# Reshaping a minibinder against an AroM family protein

A methionine stands out at this site, on a target strand that the binder pairs with backbone to backbone while surrounding the side chain with its own. The target is an AroM family protein from Sutterella wadsworthensis, possibly a single domain of it. All structures and outcomes here are model predictions, untested by experiment.

Target sequence: MKKFATLTIGQAPRPDLAPVFNAIAPAGTEVVHAGCLDGLTKAEVDKQFAPVESEGLLTSRMLDGTAVVLGKSAVRKALQEKIHQLEKAGCSPIVLLCTGEFEGLTTEKVRLIEPDRLLPPVFAALLNPLQVGVMVPLIEQAQSELNKWRGSCKDGRLIES

Starting binder, 63 residues: FLYKIIIILLKIYSKPFKSKKEAKKYAKENGMHLFFPRDNGDDDAPTFVIDVDGTFDTKNILN

Predicted starting complex, target first:
């Protein structure tokens, strides 16, 4: 049996996305939906994923709808652990369901699809010279996201408001 | 199979709006913050928005 995995920084399965990935999977392929926060309460999440000083922030919604703010370093560590577990379980490819930038994520032999590595160059090719916006849930994310996506604008003449 | 994943990721994390005004309205209604790394100054021009959380409506991704 072939296995394909999605991996969210939050709790799996994402009810909005899991059916989409289930529907495109080839016949004979099991789809595994995993999340960094699986099985945790908000109190456990707040304790285990608290942002450390000066690091980037991430947001997610737990399955019960509760919004959480996560420290990027704790999420990276949890992602790497889950990626190893999914590889050991025979999942290939593994698709991250997060646009966050996570340095140094590795697999031994399986394809890891990271939207952060995929989408910026694709949008750079597709969106020039269109007007482009970036939408974030937290104002604290604004500068890092603006910097990230400005590089995808090929004309080099970004106008700050 | 791989190209289908790519197309779905594009639809999850991005959406065209017919104008900057429509994009701002959407962001306000959803409690989101919107900025423009590329803003050509035309409020009525088509505007493509990247949503870092992937919260856009996914009902028609497969259709």
């Amino acid at each position: 049996m072939k296995k394909f995995a999605t991996l969210t920084i939050g709790q799996a399965p994402r009810p909005d996305l899991a059916p989409v990935f289930n529907a495109i999977a080839p016949a004979g392929t099991e789809v595994v939906h995993a999340g960094c926060l699986d099985g945790l309460t908000k109190a456990e999440v707040d304790k285990q994923f608290a942002p450390v000083e000066s690091e980037g922030l991430l947001t997610s919604r737990m399955l019960d709808g509760t919004a959480v703010v996560l420290g990027k370093s704790a999420v990276r560590k949890a992602l790497q652990e889950k990626i190893h577990q999914l590889e050991k379980a025979g999942c290939s490819p593994i698709v991250l369901l997060c646009t966050g930038e996570f340095e140094g994520l590795t697999t031994e032999k399986v394809r890891l699809i990271e939207p952060d590595r995929l989408l910026p160059p694709v949008f750079a090719a597709l969106l020039n010279p269109l007007q482009v916006g970036v939408m974030v849930p937290l104002i604290e994310q604004a500068q890092s996201e603006l910097n990230k996506w400005r590089g995808s604008c090929k004309d080099g003449r970004l106008i700050e408001s | 199979f791989l190209y289908k994943i790519i197309i779905i990721l594009l639809k999850i994390y991005s959406k065209p709006f017919k104008s900057k005004k429509e994009a701002k309205k959407y962001a306000k209604e959803n409690g989101m913050h919107l900025f423009f790394p590329r803003d050509n100054g035309d409020d009525d021009a088509p505007t493509f928005v990247i949503d870092v959380d992937g919260t856009f409506d996914t009902k028609n991704i497969l259709n």

The binder's first helix lies along a hydrophobic target surface that includes Phe21, Ile24, Val95 and Phe123. Its second and third strands flank the target strand carrying that methionine, Met135. Each candidate is made from the best design so far, called the reference, and compared with it.

## Candidate 1: L10F and R38T

With L10F and R38T, predicted binding is essentially unchanged. In the binder's first helix, Phe10 keeps target Val122 and Phe123 but loses Leu119. In a binder loop, Arg38 hydrogen-bonds to target Asn128 and the Val132 backbone, whereas Thr38 only grazes Cys153 and Arg157. The arginine's contacts therefore seem dispensable, and the starting design remains the reference.

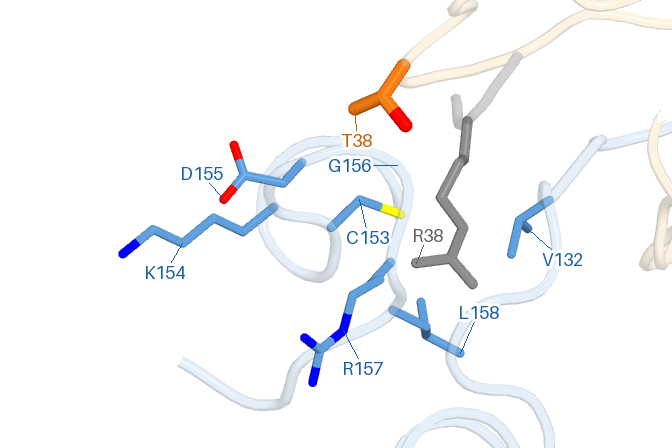
R38T near target Val132, Cys153 and Arg157, with the old side chain gray, the new one orange and target residues blue. These views use one predicted model apiece and draw its polar contacts as dashes; the text follows the consensus of the predictions, so the two can differ.

## Candidate 2: M32K and F48L

The predicted effect of M32K with F48L is neutral. Binder loop residue Lys32 still rests on target Met135 and Pro137, probably through its aliphatic stem, but loses Val136. On the binder's third strand, Leu48 preserves the phenylalanine's backbone bonds and its packing against target Phe123 and Leu127, so a ring appears optional here. Neither change is kept.

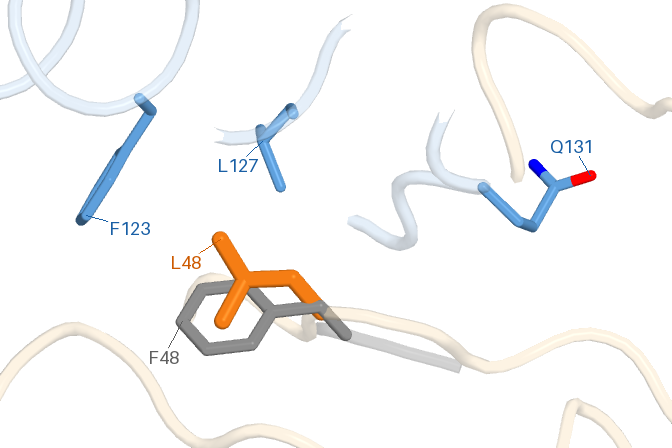
F48L beside target Phe123, Leu127 and Gln131.

## Candidate 3: L2E, F35H and D51Y

Carrying L2E, F35H and D51Y, this candidate is expected to be a weaker binder. In the binder's first helix, Glu2 trades packing on target Arg111 and Ile113 for a salt bridge to Arg111. His35, on the second strand, leaves target Val136 and Ile139 and picks up Leu146. Tyr51, on the third, touches target Met135 as the aspartate does. Putting polar groups in place of hydrophobic ones may be the cost, though no change is isolated. All are dropped.

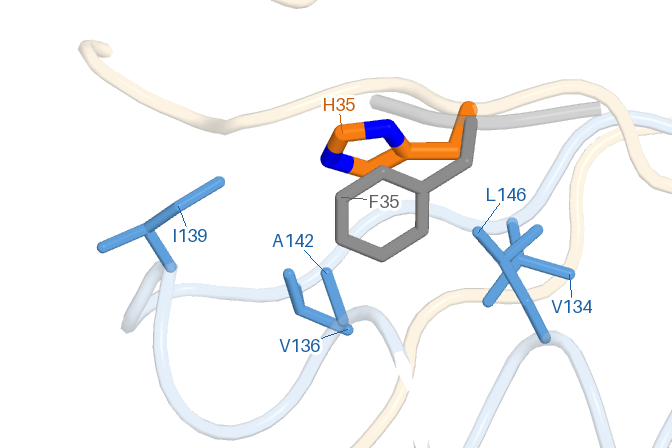
F35H among target Val136, Ile139, Ala142 and Leu146.

## Candidate 4: R38N

R38N alone is predicted to stabilize the complex. The binder's loop gives up target Asn128 and Pro129, while Asn38 hydrogen-bonds to Gln131 and the backbone of Leu130 and Val132, and packs against Ile159. A short amide that both donates and accepts hydrogen bonds plausibly suits this stretch of backbone better than a long arginine or a threonine. Although binder Asp42 and Thr47 lose their bonds to target Gln131, this becomes the reference.

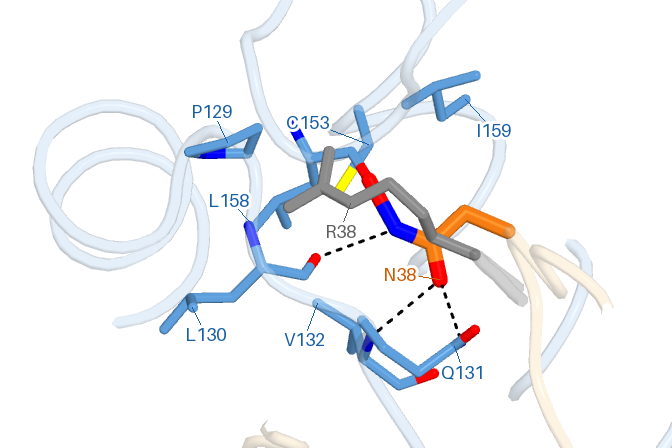
R38N alongside target Leu130, Gln131, Val132 and Ile159.

## Candidate 5: F1I, K4Y and F35I

The modelled interface deteriorates with F1I, K4Y and F35I. At the binder's tip, Ile1 retains target Phe4, Ile24 and Pro26 but loses Ala25 and Pro93. Tyr4, in the first helix, meets target Ile24 just as lysine does. Binder Ile35 gains target Val134 but no longer reaches Val136 or Ile139, so a short, branched side chain may fill this space poorly. The cause stays uncertain, and the reference stands.

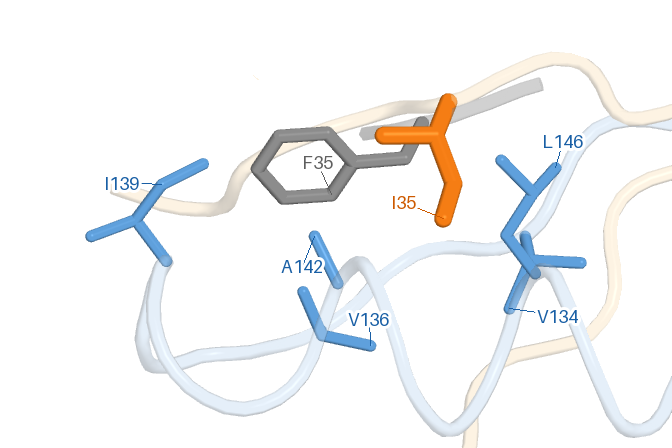
F35I facing target Val134, Val136, Ile139 and Leu146.

## Candidate 6: L2I, I8M and D39N

Together, L2I, I8M and D39N are predicted to diminish binding. In the binder's first helix, Ile2 slackens its contact with target Arg111, and Met8 loses target Phe21 while keeping Val20 and Ile24. Loop position 39 hardly meets the target in either form, but its neighbor Asn38 loses bonds to target Leu130 and Gln131. Looser helix packing or a disturbed loop could be responsible. Nothing carries forward.

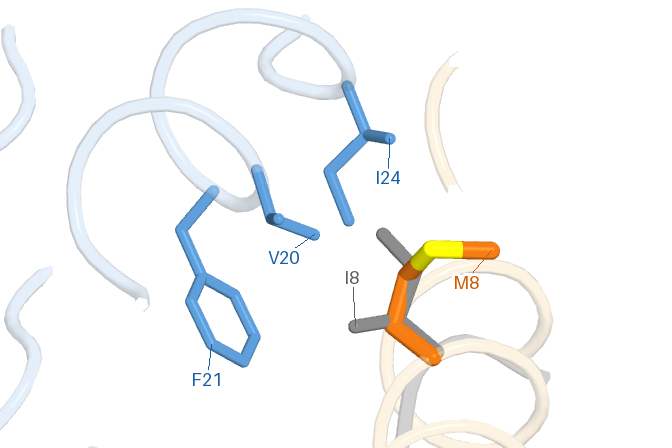
I8M against target Val20, Phe21 and Ile24.

## Candidate 7: M32K and F35M

M32K and F35M leave the modelled interface about as good as the reference. Binder Lys32 now contacts only target Met135. Binder Met35 loses target Ile139 and Leu146, but keeps Val136 and Ala142 and adds Val134. A long, flexible hydrophobic chain apparently can stand in for the ring, and contact with Ile139 from this position looks unnecessary. The reference is retained.

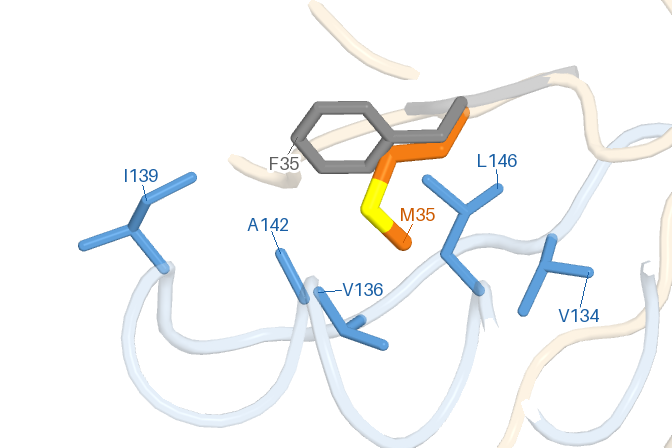
F35M near target Val134, Val136 and Ala142.

## Candidate 8: L34A, G54E and F56E

L34A, G54E and F56E are predicted to destabilize the complex severely. On the binder's second strand, Ala34 largely loses the leucine's packing along target Gly133 to Met135. In the binder's last loop, Glu54 swaps a backbone bond to target Arg14 for a bond to Gln141. Glu56 abandons target Met135, forming a salt bridge with Arg14 and a hydrogen bond with Thr8. These polar contacts seem a poor exchange for the hydrophobic cover around Met135, and removing glycine may also strain the loop. All are discarded.

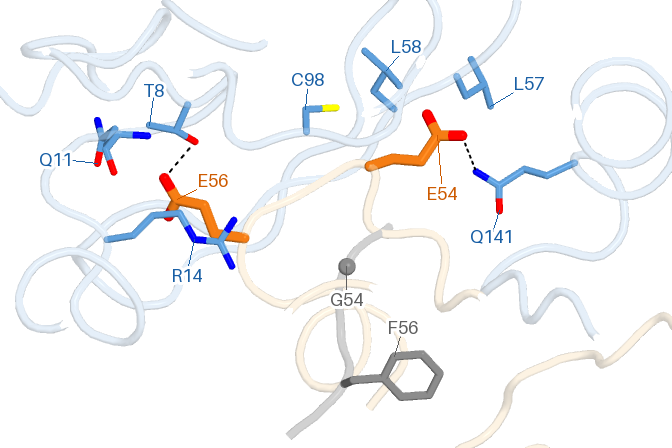
F56E and G54E near target Thr8, Arg14 and Gln141, with the old binder laid onto the new pose.

## Candidate 9: M32L, H33D and I50Y

The combination of M32L, H33D and I50Y has a strongly negative predicted effect. Binder Leu32 loses target Val136, a loss already tolerated with lysine. On the second strand, Asp33 keeps its backbone bond but stops packing on target Leu138 and Ile139. On the third, Tyr50 adds target Thr99 and Leu119 to the isoleucine's contacts with Phe123 and Trp149. A charge beside hydrophobic residues, or crowding by the tyrosine, may outweigh that added reach. The reference holds.

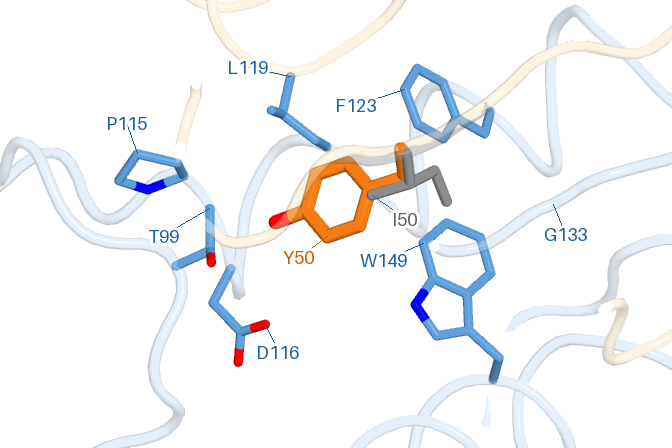
I50Y among target Thr99, Leu119, Phe123 and Trp149.

## Candidate 10: F48W

On its own, F48W makes no appreciable difference to predicted binding. Binder Trp48 loses target Phe123 but keeps Leu127 and the backbone bonds to Gln131 and Gly133. Phenylalanine, leucine and tryptophan all preserve this strand pairing, which may matter more than side-chain size. The change is not adopted here.

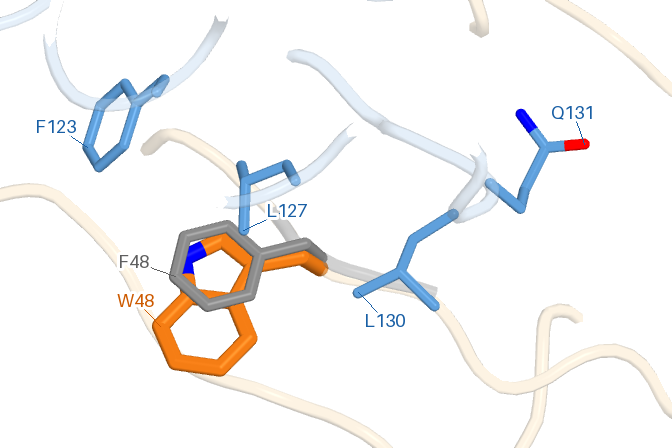
F48W next to target Phe123, Leu127 and Gln131.

## Candidate 11: F48W, V52I and K59S

When F48W is joined by V52I and K59S, the modelled interface improves. Binder Trp48 makes the same contacts as it does alone, and loop position 59 has no lasting target contact as either lysine or serine. Just beyond the binder's third strand, Ile52 keeps the valine's backbone bonds and packing on target Val136 and Glu145, and also reaches Pro137. Its extra carbon is the likeliest source of the gain, although Ser59 could act indirectly. All three enter the reference.

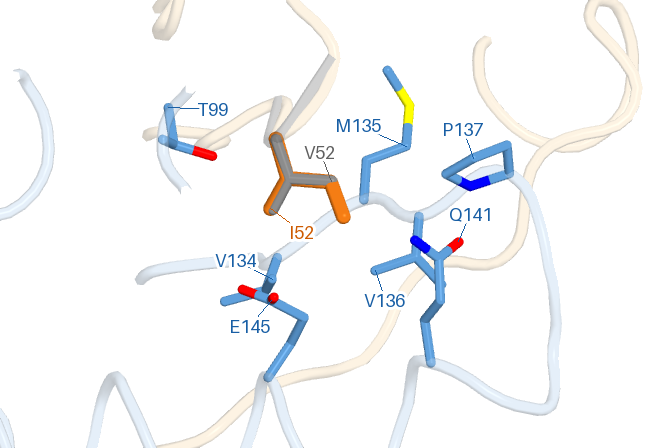
V52I beside target Val136, Pro137 and Glu145.

## Candidate 12: P37I

P37I is expected to bind about as well as the reference. Unlike proline, binder Ile37 has a backbone NH, and this loop residue now pairs with target Val132 and Gly156. It keeps target Val134 and Leu146 and exchanges Arg150 for Trp149 and Cys153. Meanwhile, binder Asn38 rearranges and loses its bond to target Gln131, perhaps offsetting the gains. Proline stays.

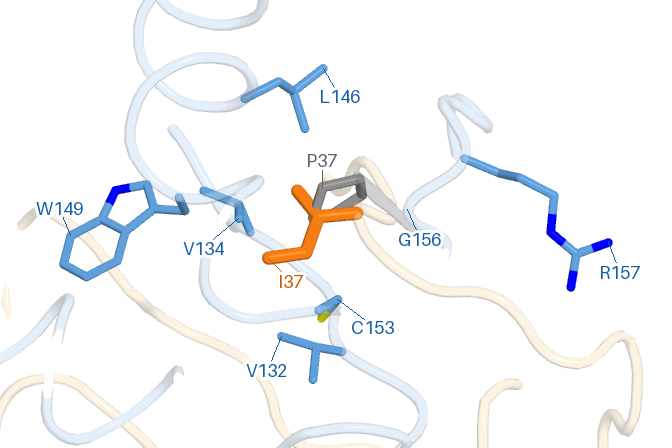
P37I among target Val132, Leu146, Trp149 and Cys153.

## Candidate 13: I52Q and F56V

A weaker binder is expected from I52Q with F56V. Binder Gln52 loses the backbone pairing with target Met135 and the packing on Val136 and Pro137, though it still meets Thr99 and Glu145. In the same loop, Val56 falls out of contact with target Met135. As in candidate 8, uncovering that methionine may be costly, but the two changes cannot be separated. Neither is retained.

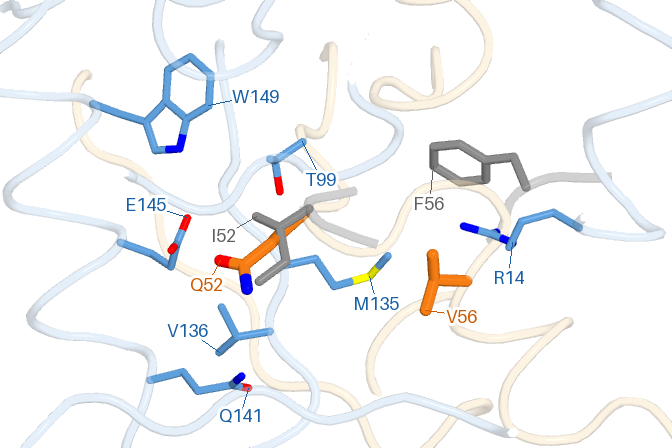
I52Q and F56V near target Thr99, Met135, Val136 and Glu145.

## Candidate 14: P37R and V49G

P37R and V49G are predicted to diminish binding sharply. Binder Arg37 leaves target Val134 and hydrogen-bonds to the backbone of Leu146 and Arg150, bringing a charge into a largely hydrophobic niche. Binder Asn38 again loses its bond to target Gln131. Position 49 scarcely contacts the target either way, so any harm from glycine probably comes from loosening the binder's third strand. The reference is unchanged.

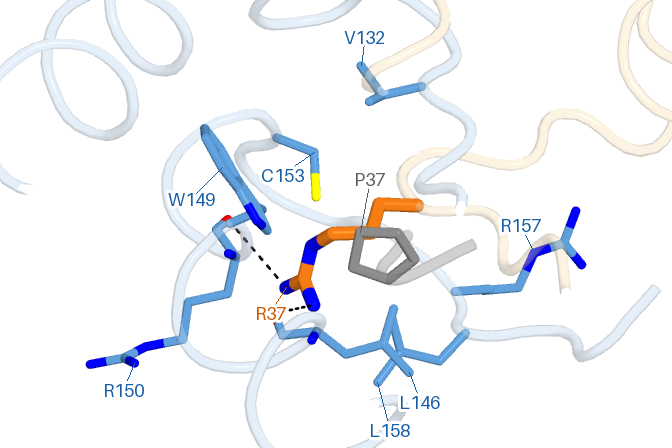
P37R near target Leu146, Trp149, Arg150 and Cys153.

## Candidate 15: F1L and H33Y

The pair F1L and H33Y is predicted to boost binding. Binder Leu1 sheds target Ala25 and Pro93, as isoleucine does, so those contacts appear expendable. Binder Tyr33 keeps the backbone bond to target Val136 and the packing on Leu138 and Ile139, and adds Pro137. The larger ring plausibly covers this hydrophobic loop better than histidine or aspartate, though it is never tried alone. Both changes join the reference.

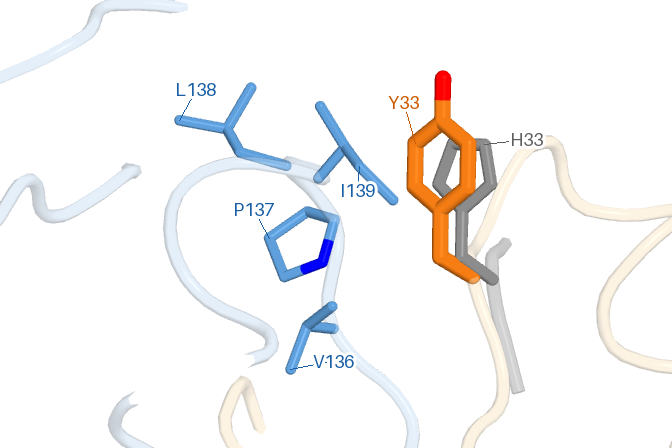
H33Y against target Pro137, Leu138 and Ile139.

## Candidate 16: Y26M and V49L

With Y26M and V49L, the predicted effect is negative. In the binder's second helix, Met26 still packs on target Met135, and on the third strand Leu49 makes firmer contact than valine with target Gly133 and Met135. The contacts do not explain the decline, which might arise within the binder's own fold. Both changes are dropped.

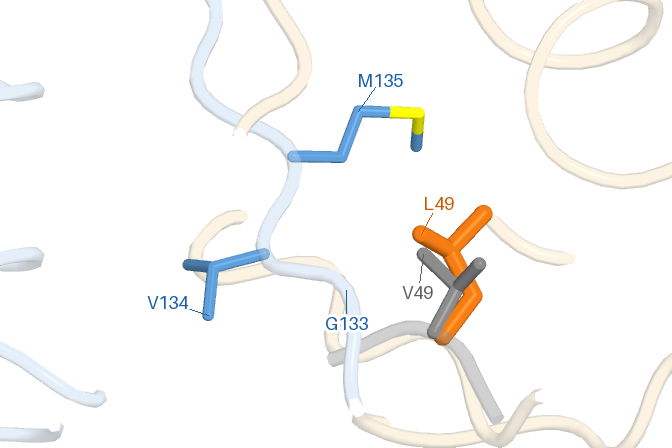
V49L beside target Gly133, Val134 and Met135.

## What the target favors

Candidate 15 is the best design overall, carrying F1L, H33Y, R38N, F48W, V52I and K59S. Its interface is confidently modelled, and it is expected to be a much stronger binder than the starting design.

Final binder: LLYKIIIILLKIYSKPFKSKKEAKKYAKENGMYLFFPNDNGDDDAPTWVIDIDGTFDTSNILN

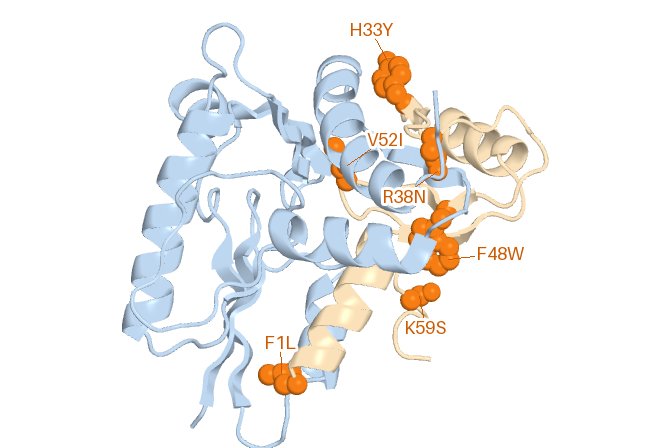
The final complex, with the target pale blue, the binder pale orange and side chains that differ from the start as orange spheres.

The predictions favor backbone pairing along target Gln131 to Val136, supplied by binder positions 33, 35, 48, 50 and 52. They also favor hydrophobic cover for target Met135, here from binder Tyr26, Leu34 and Phe56, and a hydrophobic face on the first helix, including Ile8 against target Phe21.

The best-supported single choice is asparagine at binder position 38, bonding around target Gln131. Tyrosine at 33 and isoleucine at 52, both reaching target Pro137, appear helpful, though each arrives with other changes. Binder position 35 accepts phenylalanine or methionine, 37 proline or isoleucine, and 48 hydrophobic residues of varied size, while 32 tolerates lysine.

On the evidence of combined changes, the predictions argue against charges at binder positions 33, 37 and 56, polar residues at 35 and 52, shrinking Leu34 or Phe56, enlarging Ile50 and replacing Val49. A new salt bridge is not expected to make up for lost hydrophobic packing at this site.